# Side-chain preferences of a nanobody against a dTTP/UTP pyrophosphatase

The target was the dTTP/UTP pyrophosphatase of Anaerobiospirillum: MTASELILASSSPRRRDFLNKMGVSFTIMKPDTDETVLVGEEPYEYVMRMAHEKAMAIAEFHPDDVVLAADTVVVIGDVILGKPTDREDAKRILRLLSGRTHEVLTAVSVVCEREQKVRELMVNTRVTFAPLSEELIDTYVASGECDDKSGAYAVQGVGSMFIEKVEGSVSSVVGLPICQVRQILAEFGIQPHPVDASQWA

The starting binder was a nanobody (VHH): DVQLVESGGGLVQAGGSLRLSCAASGFTFSLYILYWGRQAPGKGREWVSGIFLVINFAAYASSVKGRFTISRDNAKNTLYLQMNNLKPEDTALYYCAKRDHSPGPAFYWGQGTQVTVSS

The two are predicted to dock like this:
Amino acid sequence: MTASELILASSSPRRRDFLNKMGVSFTIMKPDTDETVLVGEEPYEYVMRMAHEKAMAIAEFHPDDVVLAADTVVVIGDVILGKPTDREDAKRILRLLSGRTHEVLTAVSVVCEREQKVRELMVNTRVTFAPLSEELIDTYVASGECDDKSGAYAVQGVGSMFIEKVEGSVSSVVGLPICQVRQILAEFGIQPHPVDASQWA
Amino acid sequence: DVQLVESGGGLVQAGGSLRLSCAASGFTFSLYILYWGRQAPGKGREWVSGIFLVINFAAYASSVKGRFTISRDNAKNTLYLQMNNLKPEDTALYYCAKRDHSPGPAFYWGQGTQVTVSS
Repeated sequence: MTASELILASSSPRRRDFLNKMGVSFTIMKPDTDETVLVGEEPYEYVMRMAHEKAMAIAEFHPDDVVLAADTVVVIGDVILGKPTDREDAKRILRLLSGRTHEVLTAVSVVCEREQKVRELMVNTRVTFAPLSEELIDTYVASGECDDKSGAYAVQGVGSMFIEKVEGSVSSVVGLPICQVRQILAEFGIQPHPVDASQWA
Repeated sequence: DVQLVESGGGLVQAGGSLRLSCAASGFTFSLYILYWGRQAPGKGREWVSGIFLVINFAAYASSVKGRFTISRDNAKNTLYLQMNNLKPEDTALYYCAKRDHSPGPAFYWGQGTQVTVSS
């Protein structure tokens, strides 16, 4: 028996775009979850729990469907960096990342309640920033690209100019480790059909 | 009709060990993250531990890490907390819990089992 529908339990446009590019049919439902970090919870524990809770928030009401959720955190020196609260906070975050290597952790949870089946994983990617001048930080923050991004930058945008090295999965840094997601979805009977070659021009 | 029934509490001397159990019913046990929490007299409820599904991934509050071990038996719908090297500050009413997503994110808690650690 195969599940008939895929639900993306995320409001992230980047995750939507990835699934669209994979050529899978899906619907989107925004999960309502408590994102508070538990006392003593490590970043990898937190991101795994968040992905799972986001998946279950939808799956318990859609037991016949396959539900995919993910969560992404940026970590430096054991500190989870969230989205900047304002542009001064964005500058603070960028100064903290300047000239250092940080980690981007993306967890994935795929659940089908009817089949009592769960597949979960976490992808750790190391990202190294060049030293950043105050002028560069000011210019980037003024663009607004960082306003809704954990870690105050987008790897897929203008923020790519800060990055000297990526060790791991680029799609995971963007928000969804599509290599691993493709394999997991196949385990649930969901086969991707990437955009055909005629659309490459 | 979710039910969480804790047992195994009691009086134990400092340095001792105790194993708590939580019998669960009314939901698909194997699909939920399950938690232990505790409440000392006159204090707020605090997190102790949580256990994730098939990956046997467990998380602990810093005050109990290395001393407590959470586990689950899906065949018996039972959650466990093994508590070693108990300290007087571990004295509390211990609850198991699951996440409830209706009508919004909250916890469903059991009635609790008392643990008292004497010096």

The target site comprised a helical face from Tyr44 to Phe61, the loop residues preceding it, and a mostly strand segment from Val111 to Glu120. Numbering is sequential along each chain and follows no antibody scheme. All structures and binding effects described here were computed, and none was measured. Each variant was built on, and compared with, the best design so far, termed the incumbent.

## 1. L31K

Binder Leu31 in CDR1 was swapped for lysine. Its contacts were unknown, because the starting design could not be placed reliably on the target. The variant was predicted to bind more weakly and was dropped. Its placement was also uncertain, leaving no structural explanation.

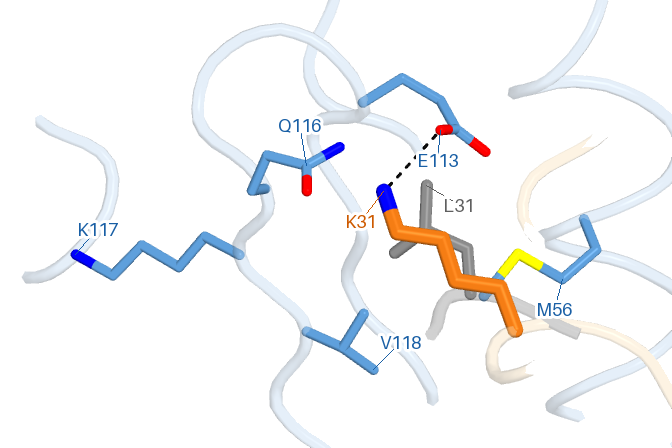
L31K is shown with the old side chain in gray, the new one in orange, and target Met56, Glu113, Gln116, Lys117 and Val118 in blue. In every panel, a dashed line is a polar contact in that particular model; the text counts only contacts that most of the models share.

## 2. Y35K

Lysine replaced binder Tyr35, another CDR1 residue without established partners. The swap was expected to hurt. No dependable pose emerged to show why a flexible cation served less well than an aromatic ring.

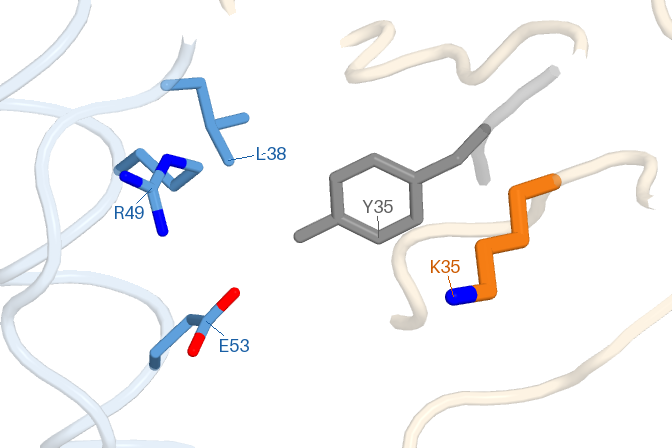
Y35K is shown with target Leu38, Arg49 and Glu53.

## 3. I33N

Binder Ile33 in CDR1, its contacts likewise undefined, became asparagine. The modelled interface deteriorated. Loss of hydrophobic surface was a possible cause, although the geometry remained unresolved.

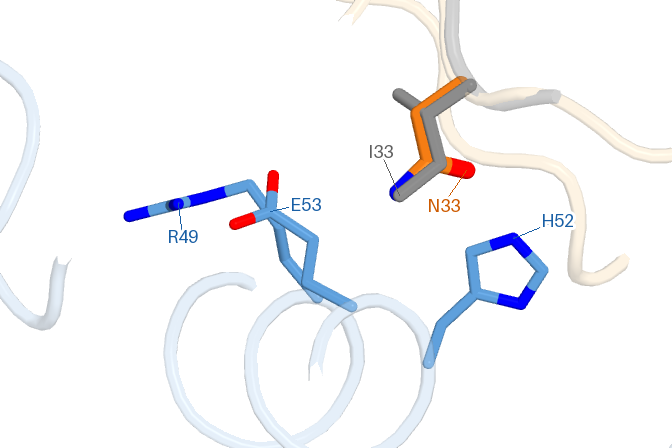
I33N is shown with target Arg49, His52 and Glu53.

## 4. L31F and F57R

Binder Leu31 was enlarged to phenylalanine while Phe57 in CDR2 became arginine, neither having known partners. Weaker binding was predicted. The complex stayed ill defined, and the loss could not be assigned to either swap.

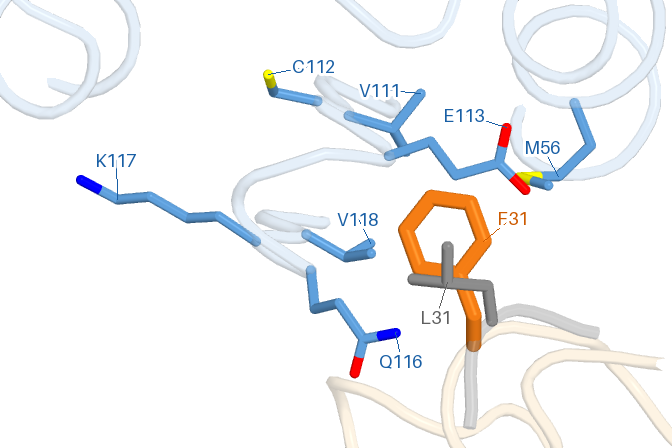
L31F is shown with target Met56, Val111, Cys112, Glu113, Gln116, Lys117 and Val118.

## 5. Y35Q

Glutamine was substituted for binder Tyr35, whose surroundings were still uncertain. This change was expected to hurt. The variant could not be positioned either, but two unfavorable polar replacements suggested that the ring was useful.

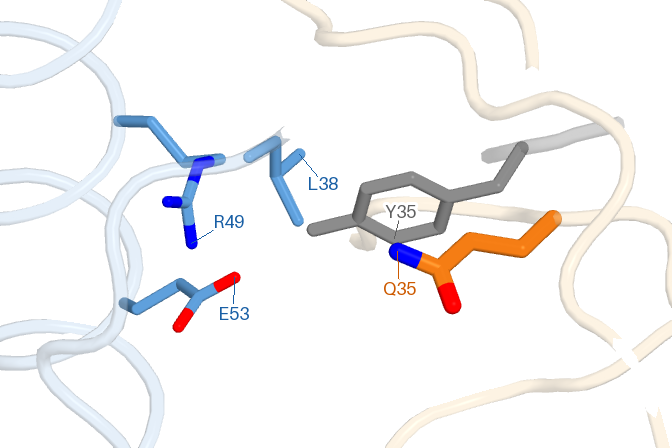
Y35Q is shown with target Leu38, Arg49 and Glu53.

## 6. S102G

Binder Ser102 in CDR3, with no assignable contacts, was reduced to glycine. Predicted binding was essentially unchanged, and the starting design remained the incumbent. With the pose still unsettled, this said little about the role of the hydroxyl.

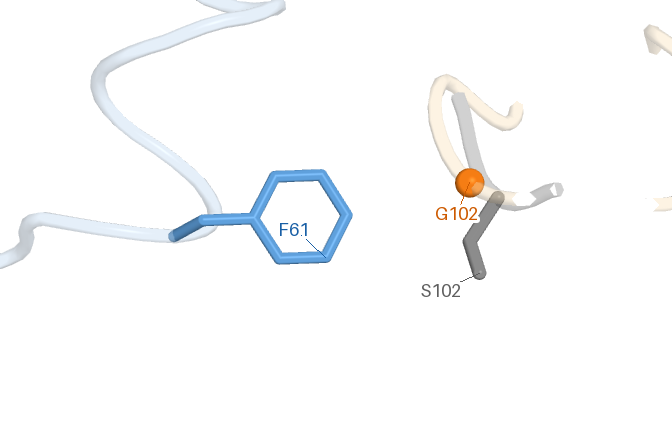
S102G is shown with target Phe61.

## 7. F57L

Leucine replaced binder Phe57 in CDR2, whose partners were unknown. The variant was predicted to bind far more tightly and became the incumbent. The nanobody now adopted a well-defined pose, with Leu57 resting against target Tyr44 and Met48. A smaller, branched side chain probably fitted this hydrophobic patch better than a rigid ring.

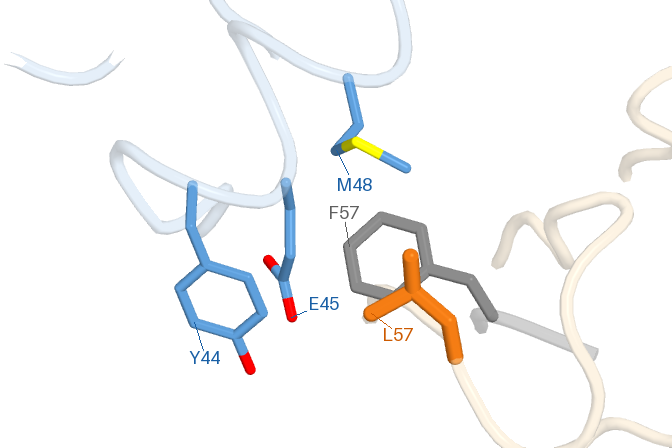
F57L is shown with target Tyr44, Glu45 and Met48.

## 8. I33D and A59Y

Binder Ile33, which lay against target Arg49 and His52, became aspartate, and CDR2 Ala59, which touched target Glu45, became tyrosine. The pair was expected to hurt severely. The binder lost its defined placement. Either burial of a charge at position 33 or crowding at position 59 could have been responsible.

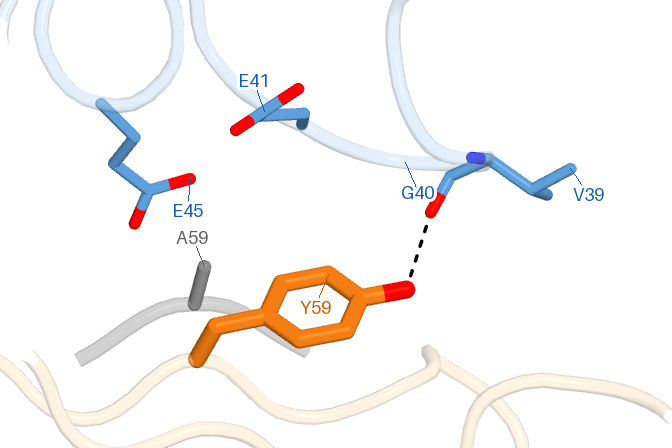
A59Y is shown with target Val39, Gly40, Glu41 and Glu45.

## 9. F52H

In CDR2, binder Phe52 contacted target Glu45 and Arg49 and was swapped for histidine. The modelled interface deteriorated. The new histidine met target Met48 and His52 and hydrogen-bonded to Glu120, but gave up both earlier contacts. The bond apparently did not compensate for a smaller, more polar ring.

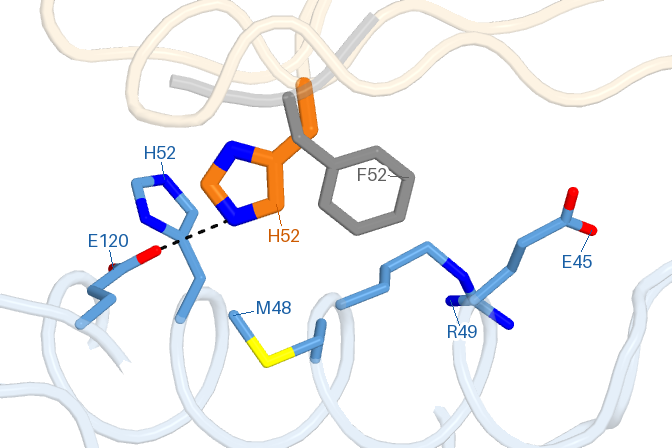
F52H is shown with target Glu45, Met48, Arg49, His52 and Glu120.

## 10. T28N and F52Y

Binder Thr28 in CDR1, which touched target Gln116, became asparagine, while Phe52, against target Glu45 and Arg49, became tyrosine. Tighter binding was predicted, and both swaps were carried forward.

Asn28 kept the Gln116 contact and added a hydrogen bond to the backbone of target Glu113. Tyr52 lay against target Glu45, Met48 and Arg49, hydrogen-bonding to Glu41 and the Glu45 backbone. Binder Val54 also reached target Met48. The added polar bonds may have contributed, but neither swap could be credited alone.

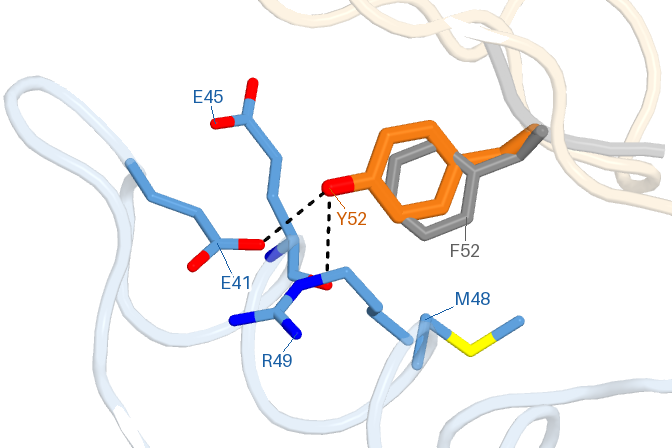
F52Y is shown with target Glu41, Glu45, Met48 and Arg49.

## 11. L31E

Glutamate replaced binder Leu31, which nestled among target Glu113, Gln116, Lys117 and Val118 while its backbone hydrogen-bonded to target His52. The variant was predicted to bind far more weakly. No reliable pose survived. Since lysine had also been unfavorable here, the position probably needed a nonpolar side chain, and repulsion from Glu113 may have added to the cost.

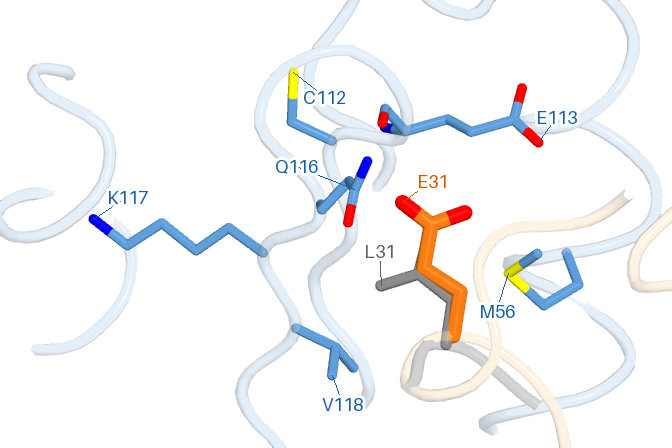
L31E, laid onto the earlier design's pose, is shown with target Met56, Cys112, Glu113, Gln116, Lys117 and Val118.

## 12. I33Y

Binder Ile33, seated against target Arg49 and His52, was enlarged to tyrosine. The swap was expected to hurt. Tyr33 nevertheless kept both partners, reached target Met48 and Glu120, and hydrogen-bonded to the latter, so the contacts did not explain the result. Taken with I33N, it suggested a preference for a compact hydrophobic residue.

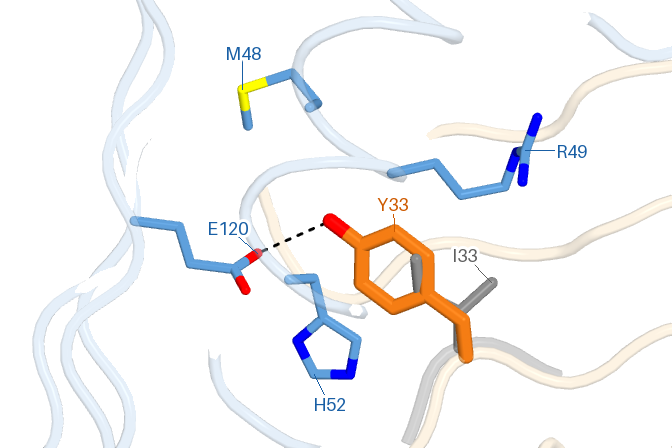
I33Y is shown with target Met48, Arg49, His52 and Glu120.

## 13. V54H and H101I

Binder Val54 in CDR2, touching target Met48 and Glu120, became histidine. In CDR3, isoleucine replaced His101, which spanned target Glu53, Met56, Ala57 and Glu60. The modelled interface deteriorated sharply.

His54 left its former partners for target Val118, hydrogen-bonding to its backbone, and Ile101 no longer reached Glu60. Elsewhere, binder Asn28 lost its bond to target Glu113, Tyr35 parted from target Arg49, and Leu31 exchanged target Lys117 for Met56. These changes suggested a shift of the binder, which either swap might have caused.

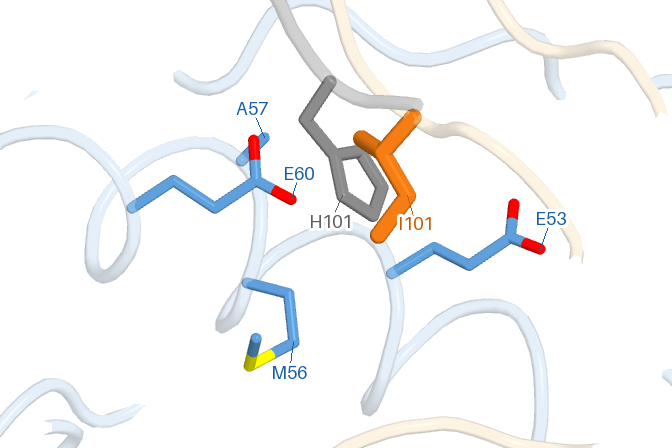
H101I is shown with target Glu53, Met56, Ala57 and Glu60.

## 14. L53P

Proline replaced binder Leu53, a CDR2 residue in contact with target His52, Val118 and Glu120. The swap was expected to help, giving a new incumbent. Of those partners, Pro53 retained only His52. Binder Val54 traded target Met48 for Val118, while binder Tyr52 lost its bond to target Glu41 and its packing against Glu45. The contacts offered no clear reason for the gain, but proline may have restrained the loop in a suitable shape.

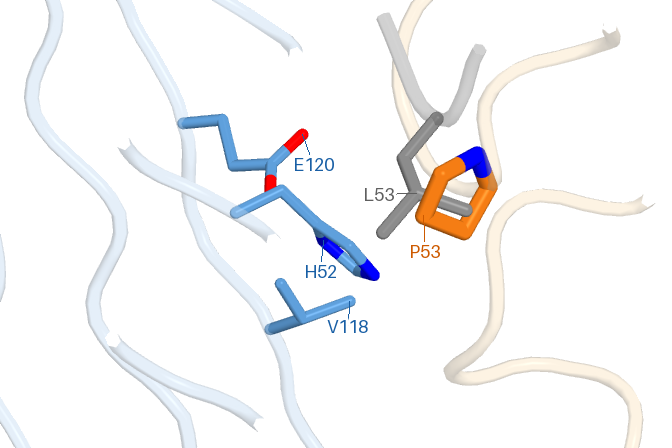
L53P is shown with target His52, Val118 and Glu120.

## 15. Y52F

Binder Tyr52, which lay on target Met48 and Arg49 and hydrogen-bonded to the Glu45 backbone, reverted to phenylalanine. The modelled interface improved, and the swap was kept.

Phe52 lost the hydrogen bond but held Met48 and Arg49 and reached target Glu120, which binder Ile55 now touched in place of Val54. Binder Asn28 parted from target Gln116, and the Ile33 backbone lost a bond to target His52. With Pro53 present and the Glu41 bond gone, the hydroxyl may no longer have repaid the cost of shedding water. The gain in variant 10 might therefore have come from Asn28, or from a benefit of tyrosine that depended on Leu53.

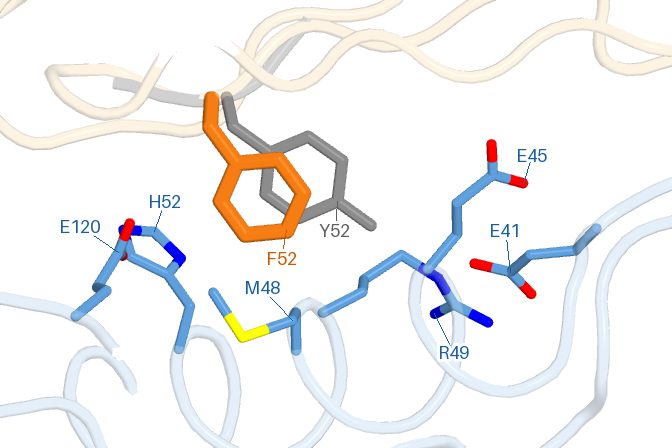
Y52F is shown with target Glu41, Glu45, Met48, Arg49, His52 and Glu120.

## What the predictions favored

Variant 15 was the best design overall. It carried T28N, L53P and F57L and was predicted to bind far more tightly than the start.

Its sequence was: DVQLVESGGGLVQAGGSLRLSCAASGFNFSLYILYWGRQAPGKGREWVSGIFPVINLAAYASSVKGRFTISRDNAKNTLYLQMNNLKPEDTALYYCAKRDHSPGPAFYWGQGTQVTVSS

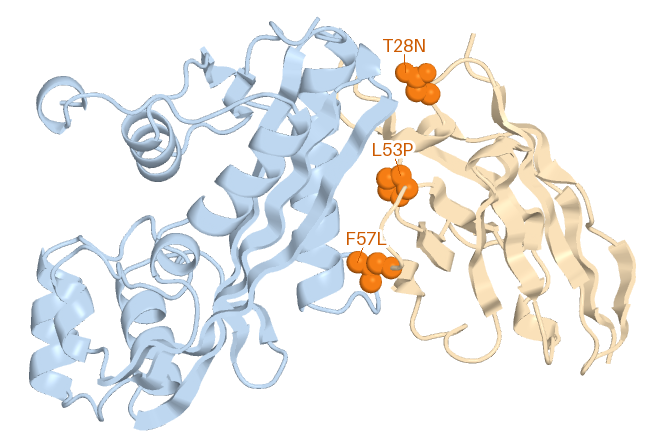
The final complex is shown with the target in pale blue, the binder in pale orange, and side chains differing from the start as orange spheres.

The predictions favored moderately sized hydrophobic residues at the center of the interface. Binder Leu57, on target Tyr44 and Met48, gave the largest gain. Binder Leu31 suited the patch around target Val118, and Ile33 suited target Arg49 and His52. In CDR2, the preferred combination was a rigid Pro53 beside a nonpolar Phe52 ring.

Polar contacts surrounded this core. Binder Asn28, Tyr32 and Tyr35 hydrogen-bonded to target Glu113, Glu60 and Glu53, respectively, while binder Lys65 and Arg99 formed salt bridges with target Glu42 and Glu53. Of these positions, only 35 was varied alone, and tyrosine was preferred to lysine and glutamine.

The predictions disfavored either charge at binder position 31, asparagine or tyrosine at 33, histidine at 52 and phenylalanine at 57. The pairs L31F/F57R, I33D/A59Y and V54H/H101I were also unfavorable. Against this target, a hydrophobic side chain of suitable size was generally expected to serve better than a replacement offering an extra hydrogen bond.